Scientist: The target is a periplasmic heavy metal sensor from Acidobacteriaceae: MGRWWDNPEVAKDLNLGNDQKQKMDDIFQQSRLKLIDLHASLQKEEAILDPLISADAPDEGKILAQIDKVAQARAELEKANARMLLSVRQVLTPDQWTKLKAARAERMAAGGPGHGGPEGPE

The starting nanobody, numbered sequentially, is: EVQLVESGGGLVQPGGSLTLSCAASGFIFILYNMAWYRQAPGKKRELVAGVTFLGGTNYMDSVKGRFTISRDNAKNSVYLQMNSLRAEDTAVYYCAAEAALDPGNLYWGQGTLVTVSS

Predicted starting complex, target first:
Amino acid sequence: MGRWWDNPEVAKDLNLGNDQKQKMDDIFQQSRLKLIDLHASLQKEEAILDPLISADAPDEGKILAQIDKVAQARAELEKANARMLLSVRQVLTPDQWTKLKAARAERMAAGGPGHGGPEGPE
Amino acid sequence: EVQLVESGGGLVQPGGSLTLSCAASGFIFILYNMAWYRQAPGKKRELVAGVTFLGGTNYMDSVKGRFTISRDNAKNSVYLQMNSLRAEDTAVYYCAAEAALDPGNLYWGQGTLVTVSS
């Protein structure tokens, strides 16, 4: 699974209900299929762009149009991912969300600037 | 399930170079920030270098100018080029992944040992 709500320690600390875990699993599964399709669409548009850029006599109009298609495909993928993450978060109560944020900050050992602190494997 | 597999560690002399690699699977790589952390014996694990999902990089002060993090989105891989290695760079190096929109939820590899010794 690899989802944070599948971690028994996290689930215990937040007192996650079985119905909450099931809702998160359902959201993840439905979104995963859509994300796979959108990621493949982005890869296809990138693959179309590559030979246009490397051509000896490049066509500016085709290149710019294809860049627009790549950008659109990336946006659709990122939006779908954001919707999934927000939907999963909304399964938590405000109390559970506050506890999760605190636990993540503690694990990150947020003593360092920027991208979080050190956290060792346990 | 998220998997991060580090490779490229080993024994190297001071002043030498080494390239670490991390192969990622189980998630859509381009949506994740990637980083290298390290942990020396008796020390806390520390961030060495990060690369955001959009390609922005950051480094701890002691490695800036010597180490270069990069990512290859086509190969789902992140690299750490380590030059001008010093004894204090000796540590287990860990690849880490974080969904850009879910900060604080880190996934870890098993680590690869780098030993810098004469």

Colleague: Every structure and every effect on binding here is a computed prediction, not a measurement.

Scientist: The binder's L54, in CDR2, only grazes target E78. What does L54R do?

Colleague: Predicted affinity rises sharply. Arginine forms a salt bridge with E78, probably a better partner for that acid than leucine, and binder Y107 gains a hydrogen bond to target R3's backbone. This mutant becomes the incumbent, the design that further changes build on.

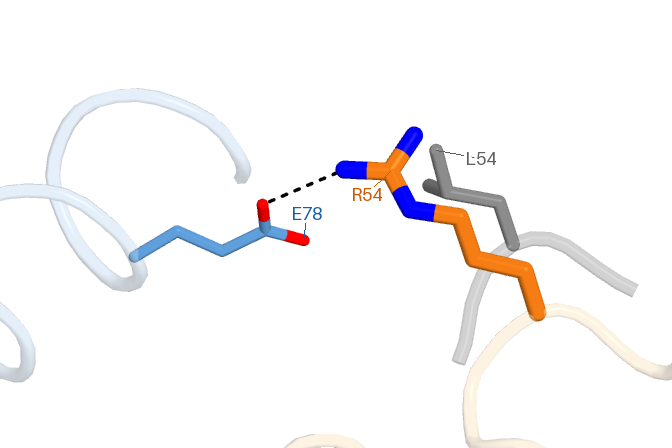
L54R beside target E78, with the old side chain gray, the new one orange and target residues blue. Here and below, any dashes link polar atoms that lie close in one sampled model; only those that persist from model to model count as bonds in the text.

Scientist: In CDR3, E98 rests against target P113. What about E98D?

Colleague: Predicted binding is essentially unchanged, so E98 stays. The shorter acid still reaches P113, though binder T52 and Y107 each lose a contact.

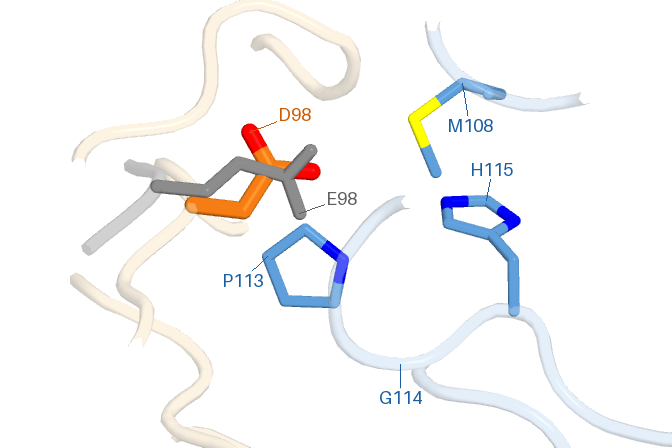
E98D with target M108, P113, G114 and H115.

Scientist: CDR1's L31 lies against target L77 and N81. How does L31Q fare?

Colleague: It is predicted to bind far worse. No reliable pose emerges, so I can only infer that a polar amide suits this helical patch poorly.

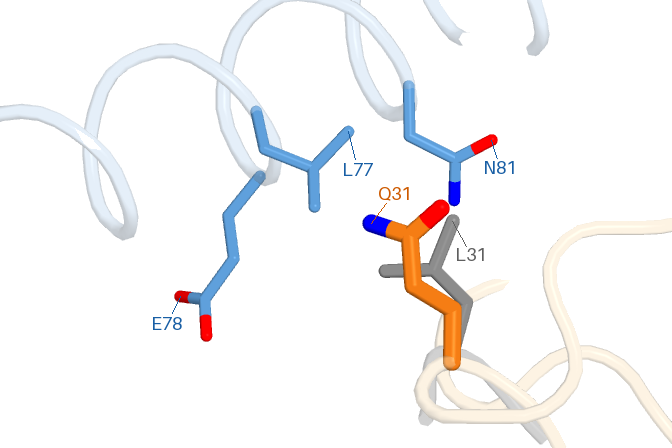
L31Q with target L77, E78 and N81.

Scientist: And T52N, where the CDR2 threonine touches target G114?

Colleague: Predicted affinity holds level, and the incumbent stands. Asparagine keeps that contact and hydrogen-bonds to target G116's backbone, but binder Y37 and Y107 lose hydrogen bonds, perhaps cancelling the gain.

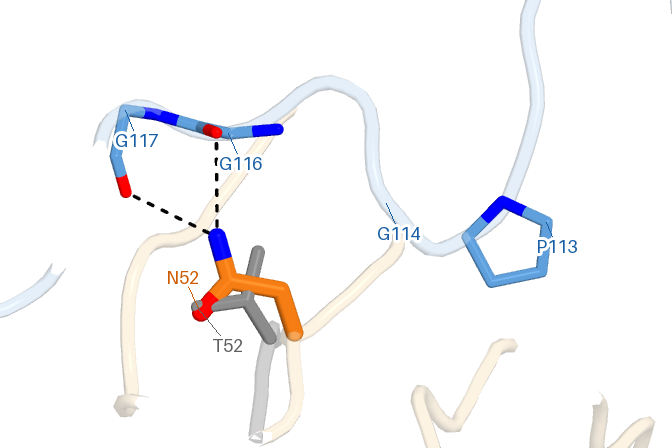
T52N with target P113, G114, G116 and G117.

Scientist: P103 in CDR3 just brushes target R104. What happens with P103L?

Colleague: Predicted binding is reduced. Leucine reaches target W97, but the pose shifts and binder N33 leaves target P113. Proline's rigidity may help shape the loop.

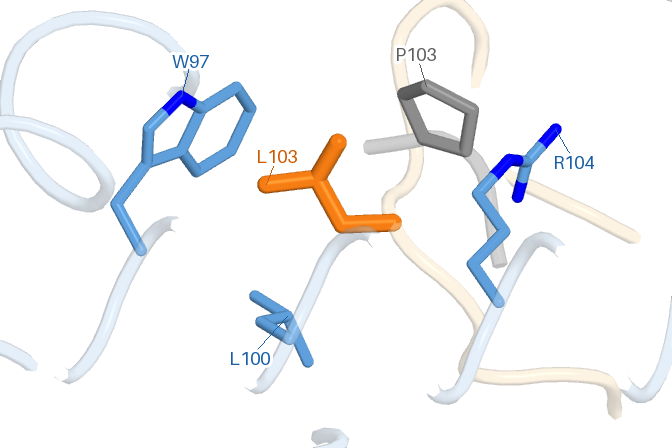
P103L with target W97, L100 and R104, the old binder laid onto the new pose.

Scientist: Its neighbor G104 hydrogen-bonds through its backbone to target R107. What of G104T?

Colleague: Predicted affinity falls. Threonine meets target L100 and binder P103 settles against target R104, but the shifted binder loses contacts with target G111 and P113. The original arrangement may need glycine's small size or flexibility.

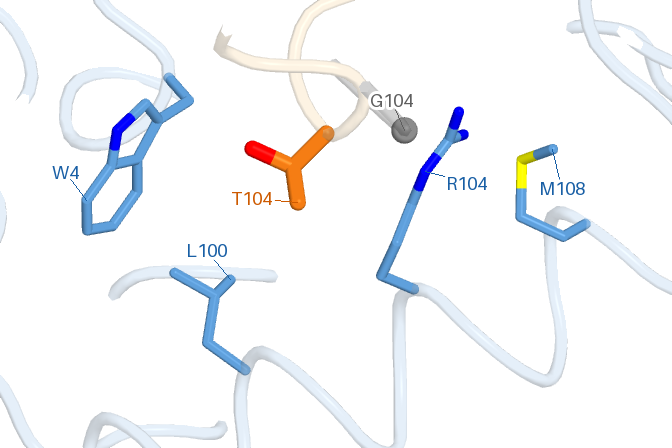
G104T with target W4, L100, R104 and M108.

Scientist: Back at binder L31, against target L77 and N81, what does L31F give?

Colleague: A large drop in predicted affinity, with no trustworthy pose to inspect. Hydrophobicity alone seems insufficient, and the ring may be too bulky.

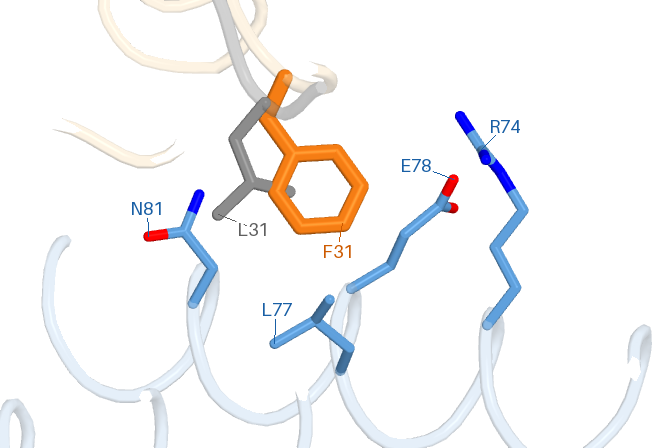
L31F with target R74, L77, E78 and N81.

Scientist: CDR3's D102 touches target L85 and forms a salt bridge with target R104. How about D102Y?

Colleague: That mutant is predicted to bind worse. Tyrosine keeps the L85 contact but gives up the bridge. The pose shifts, and binder E98 pairs with target R104 and R107, apparently without making up the loss.

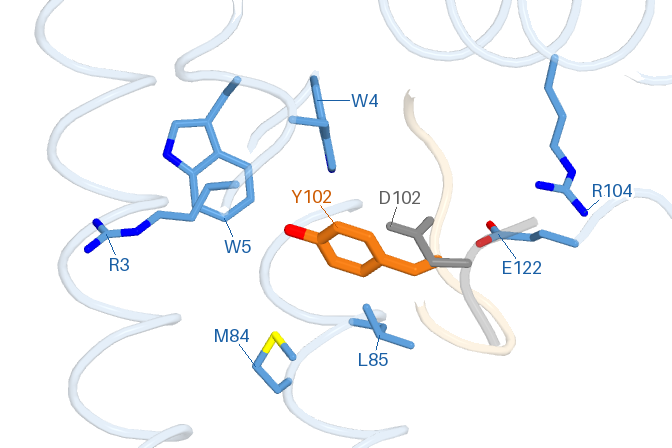
D102Y with nearby target residues including W4, L85 and R104.

Scientist: F27 in CDR1 hardly reaches target M1. Does F27M matter?

Colleague: Predicted binding is about the same, so F27 remains. Methionine makes equally faint contact, suggesting this position contributes little to the interface.

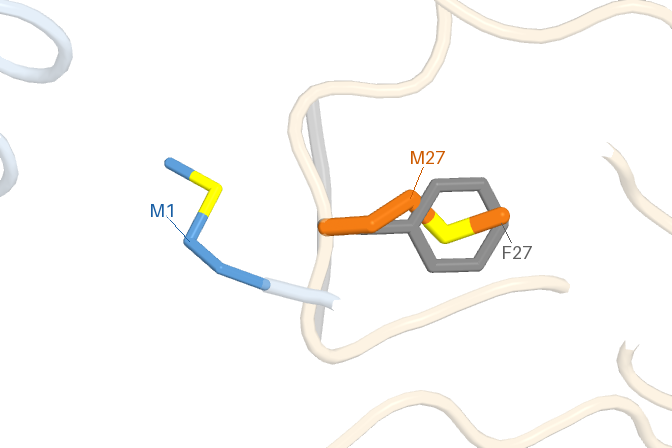
F27M beside target M1.

Scientist: Nearby, binder I30 leans on target L77. What follows from I30E?

Colleague: Predicted affinity falls. Glutamate touches and hydrogen-bonds to target H39, but sits near the target's acidic E46. Repulsion and the missing nonpolar contact with L77 probably outweigh the new bond.

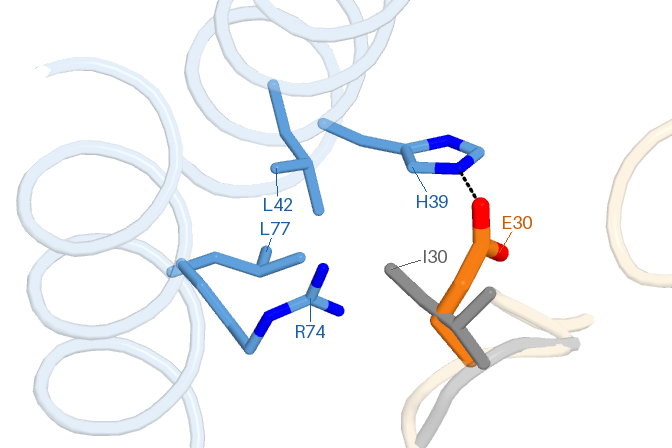
I30E with target H39, L42, R74 and L77.

Scientist: What if binder L31, on target L77 and N81, takes the change L31I?

Colleague: Predicted binding is reduced, though less than with glutamine or phenylalanine. Isoleucine keeps both contacts, but binder T52 leaves target G114, and binder Y107 trades its bond to target R3 for contact with M1. The site seems to favor leucine's particular shape.

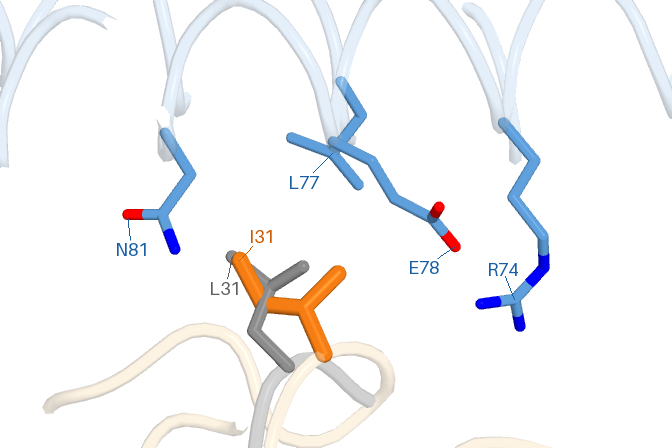
L31I with target R74, L77, E78 and N81.

Scientist: A99 in CDR3 has no consistent contact with the target. What does A99Q do?

Colleague: Predicted binding is improved. Glutamine hydrogen-bonds to target N81 and lies against L85, probably spanning a gap that alanine cannot. The incumbent now carries L54R and A99Q.

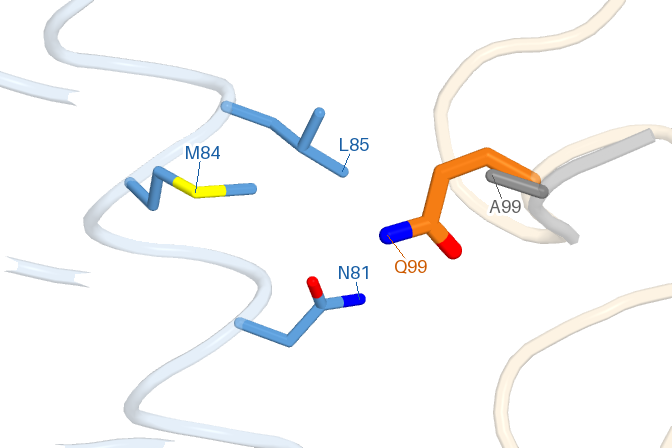
A99Q with target N81, M84 and L85.

Scientist: Binder D102 still touches target L85 and pairs with R104. And D102W?

Colleague: It is predicted to bind worse. Tryptophan contacts target W4, L85, L86, R89 and W97, but the pose shifts: binder E98 takes over the R104 bridge, and binder N105 moves from target W4 to V10. As with tyrosine, a large ring seems to displace the loop, so more contact need not help.

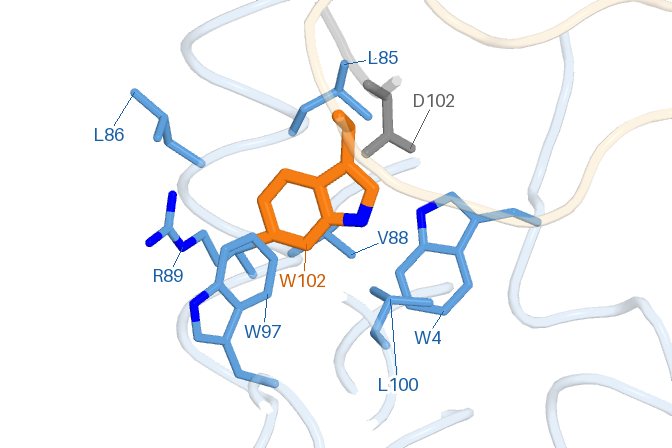
D102W with target residues including W4, L85, L86, R89 and W97.

Scientist: Binder I30 now rests on target H39 and L77, its backbone bonded to R74. How does I30S do?

Colleague: Predicted affinity falls steeply. Serine only skims target H39, L42 and L77, and binder N105 loses target W4. Together with I30E, this suggests the position needs nonpolar bulk.

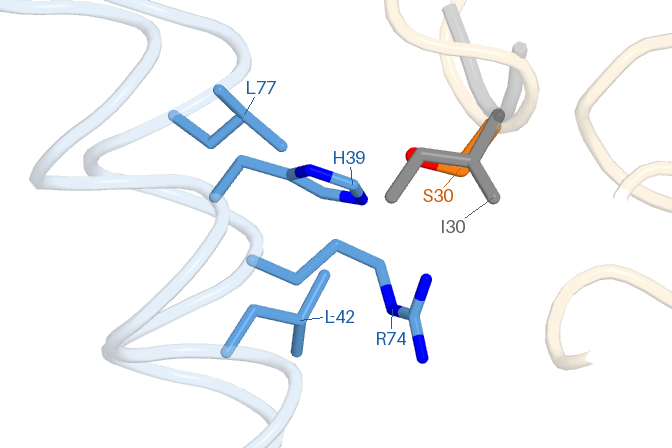
I30S with target H39, L42, R74 and L77.

Scientist: A35, at the end of CDR1, touches target P113. What about A35G?

Colleague: Predicted binding is effectively unchanged, and A35 stays. Contact with P113 fades while binder N33 picks up target G114, possibly compensating.

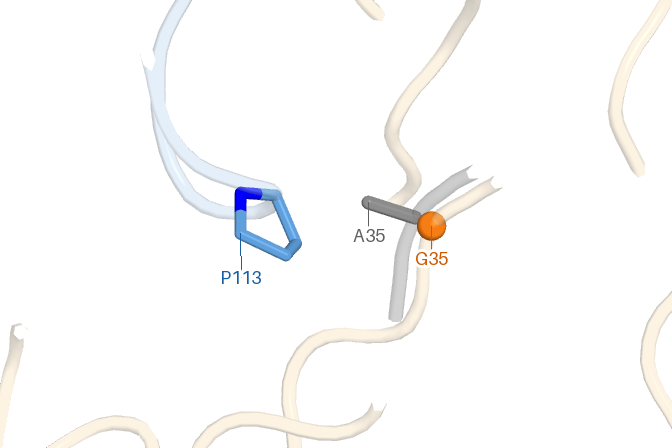
A35G beside target P113.

Scientist: And T57A, at a CDR2 position without a lasting target contact?

Colleague: It is predicted to bind about as well, so the incumbent holds. Alanine finds no steady partner either, which probably explains the indifference.

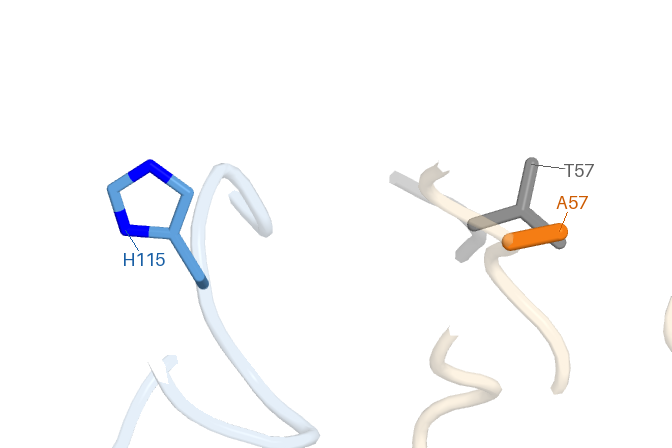
T57A near target H115.

Scientist: Binder E98 still sits against target P113. What happens with E98Y?

Colleague: Predicted affinity rises greatly, making this mutant the incumbent. Tyrosine lies against target M108, and the pose shifts. Binder F53 meets target E78, binder L101 meets target L85, and binder Q99's backbone bonds to target R104. Binder D102 loses its salt bridge, while binder I30 and L106 leave target H39 and P113, respectively. An aromatic ring suits methionine better than either acid would, though the benefit may come from the whole rearrangement.

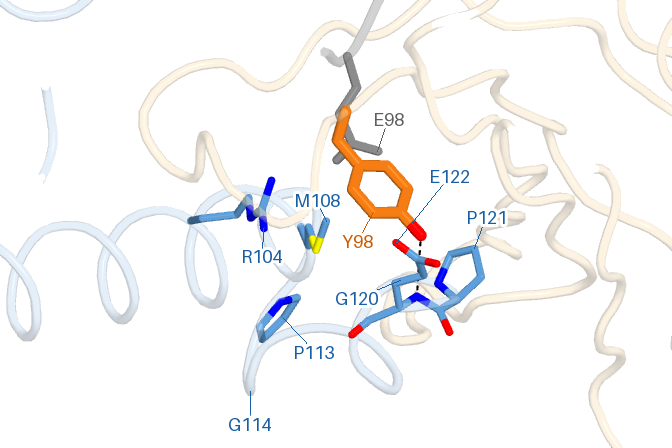
E98Y with target residues including R104, M108 and P113.

Scientist: Binder R54 pairs with target E78 but lies near the target's positive R74. What does R54H give?

Colleague: Little difference in predicted binding, so R54 stays. Histidine hydrogen-bonds to E78, and binder Y37 gains contact with target M108. A hydrogen bond may be enough here, especially if repulsion from R74 eases.

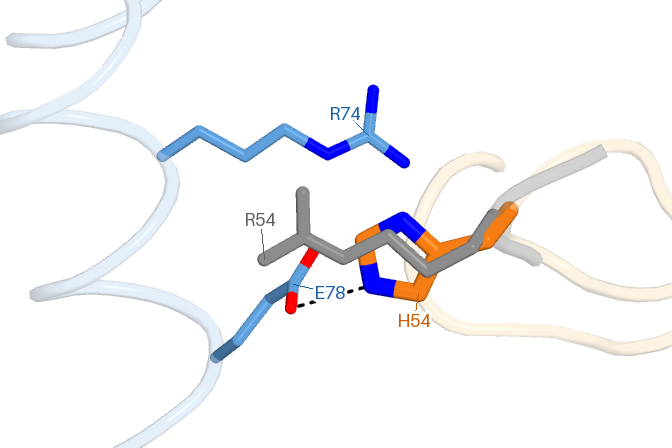
R54H with target R74 and E78.

Scientist: Which design comes out best overall?

Colleague: The one with L54R, E98Y and A99Q, predicted to bind far better than the start and with a confidently modelled interface: EVQLVESGGGLVQPGGSLTLSCAASGFIFILYNMAWYRQAPGKKRELVAGVTFRGGTNYMDSVKGRFTISRDNAKNSVYLQMNSLRAEDTAVYYCAAYQALDPGNLYWGQGTLVTVSS

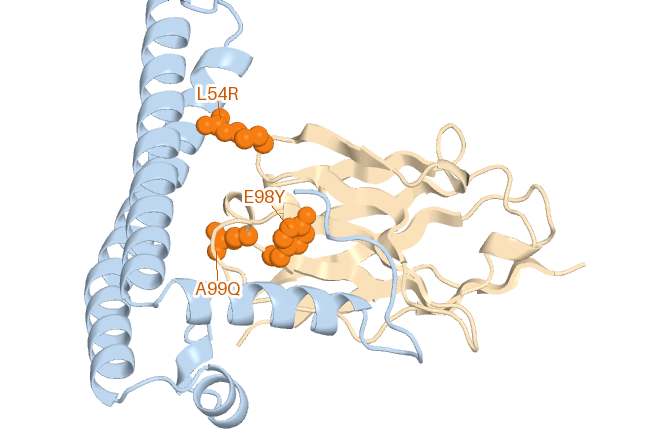
The final complex, with the target pale blue, the binder pale orange and the side chains from L54R, E98Y and A99Q as orange spheres.

Scientist: So what does this target want from a binder?

Colleague: The predictions favor aliphatic CDR1 side chains, I28, I30 and L31, around target L77, with leucine preferred at 31. They favor arginine or histidine at binder 54 for target E78, glutamine at binder 99 for target N81, and tyrosine at binder 98 for target M108. Further along CDR3, L101 and D102 cover target L85, while P103 and G104 fit against the target helix spanning W97 to R107.

On the binder, they argue against polar side chains at 30, altered shape or polarity at 31, large aromatics at 102, and added bulk at 103 or 104. The changes tried at 27, 35, 52 and 57 make little predicted difference.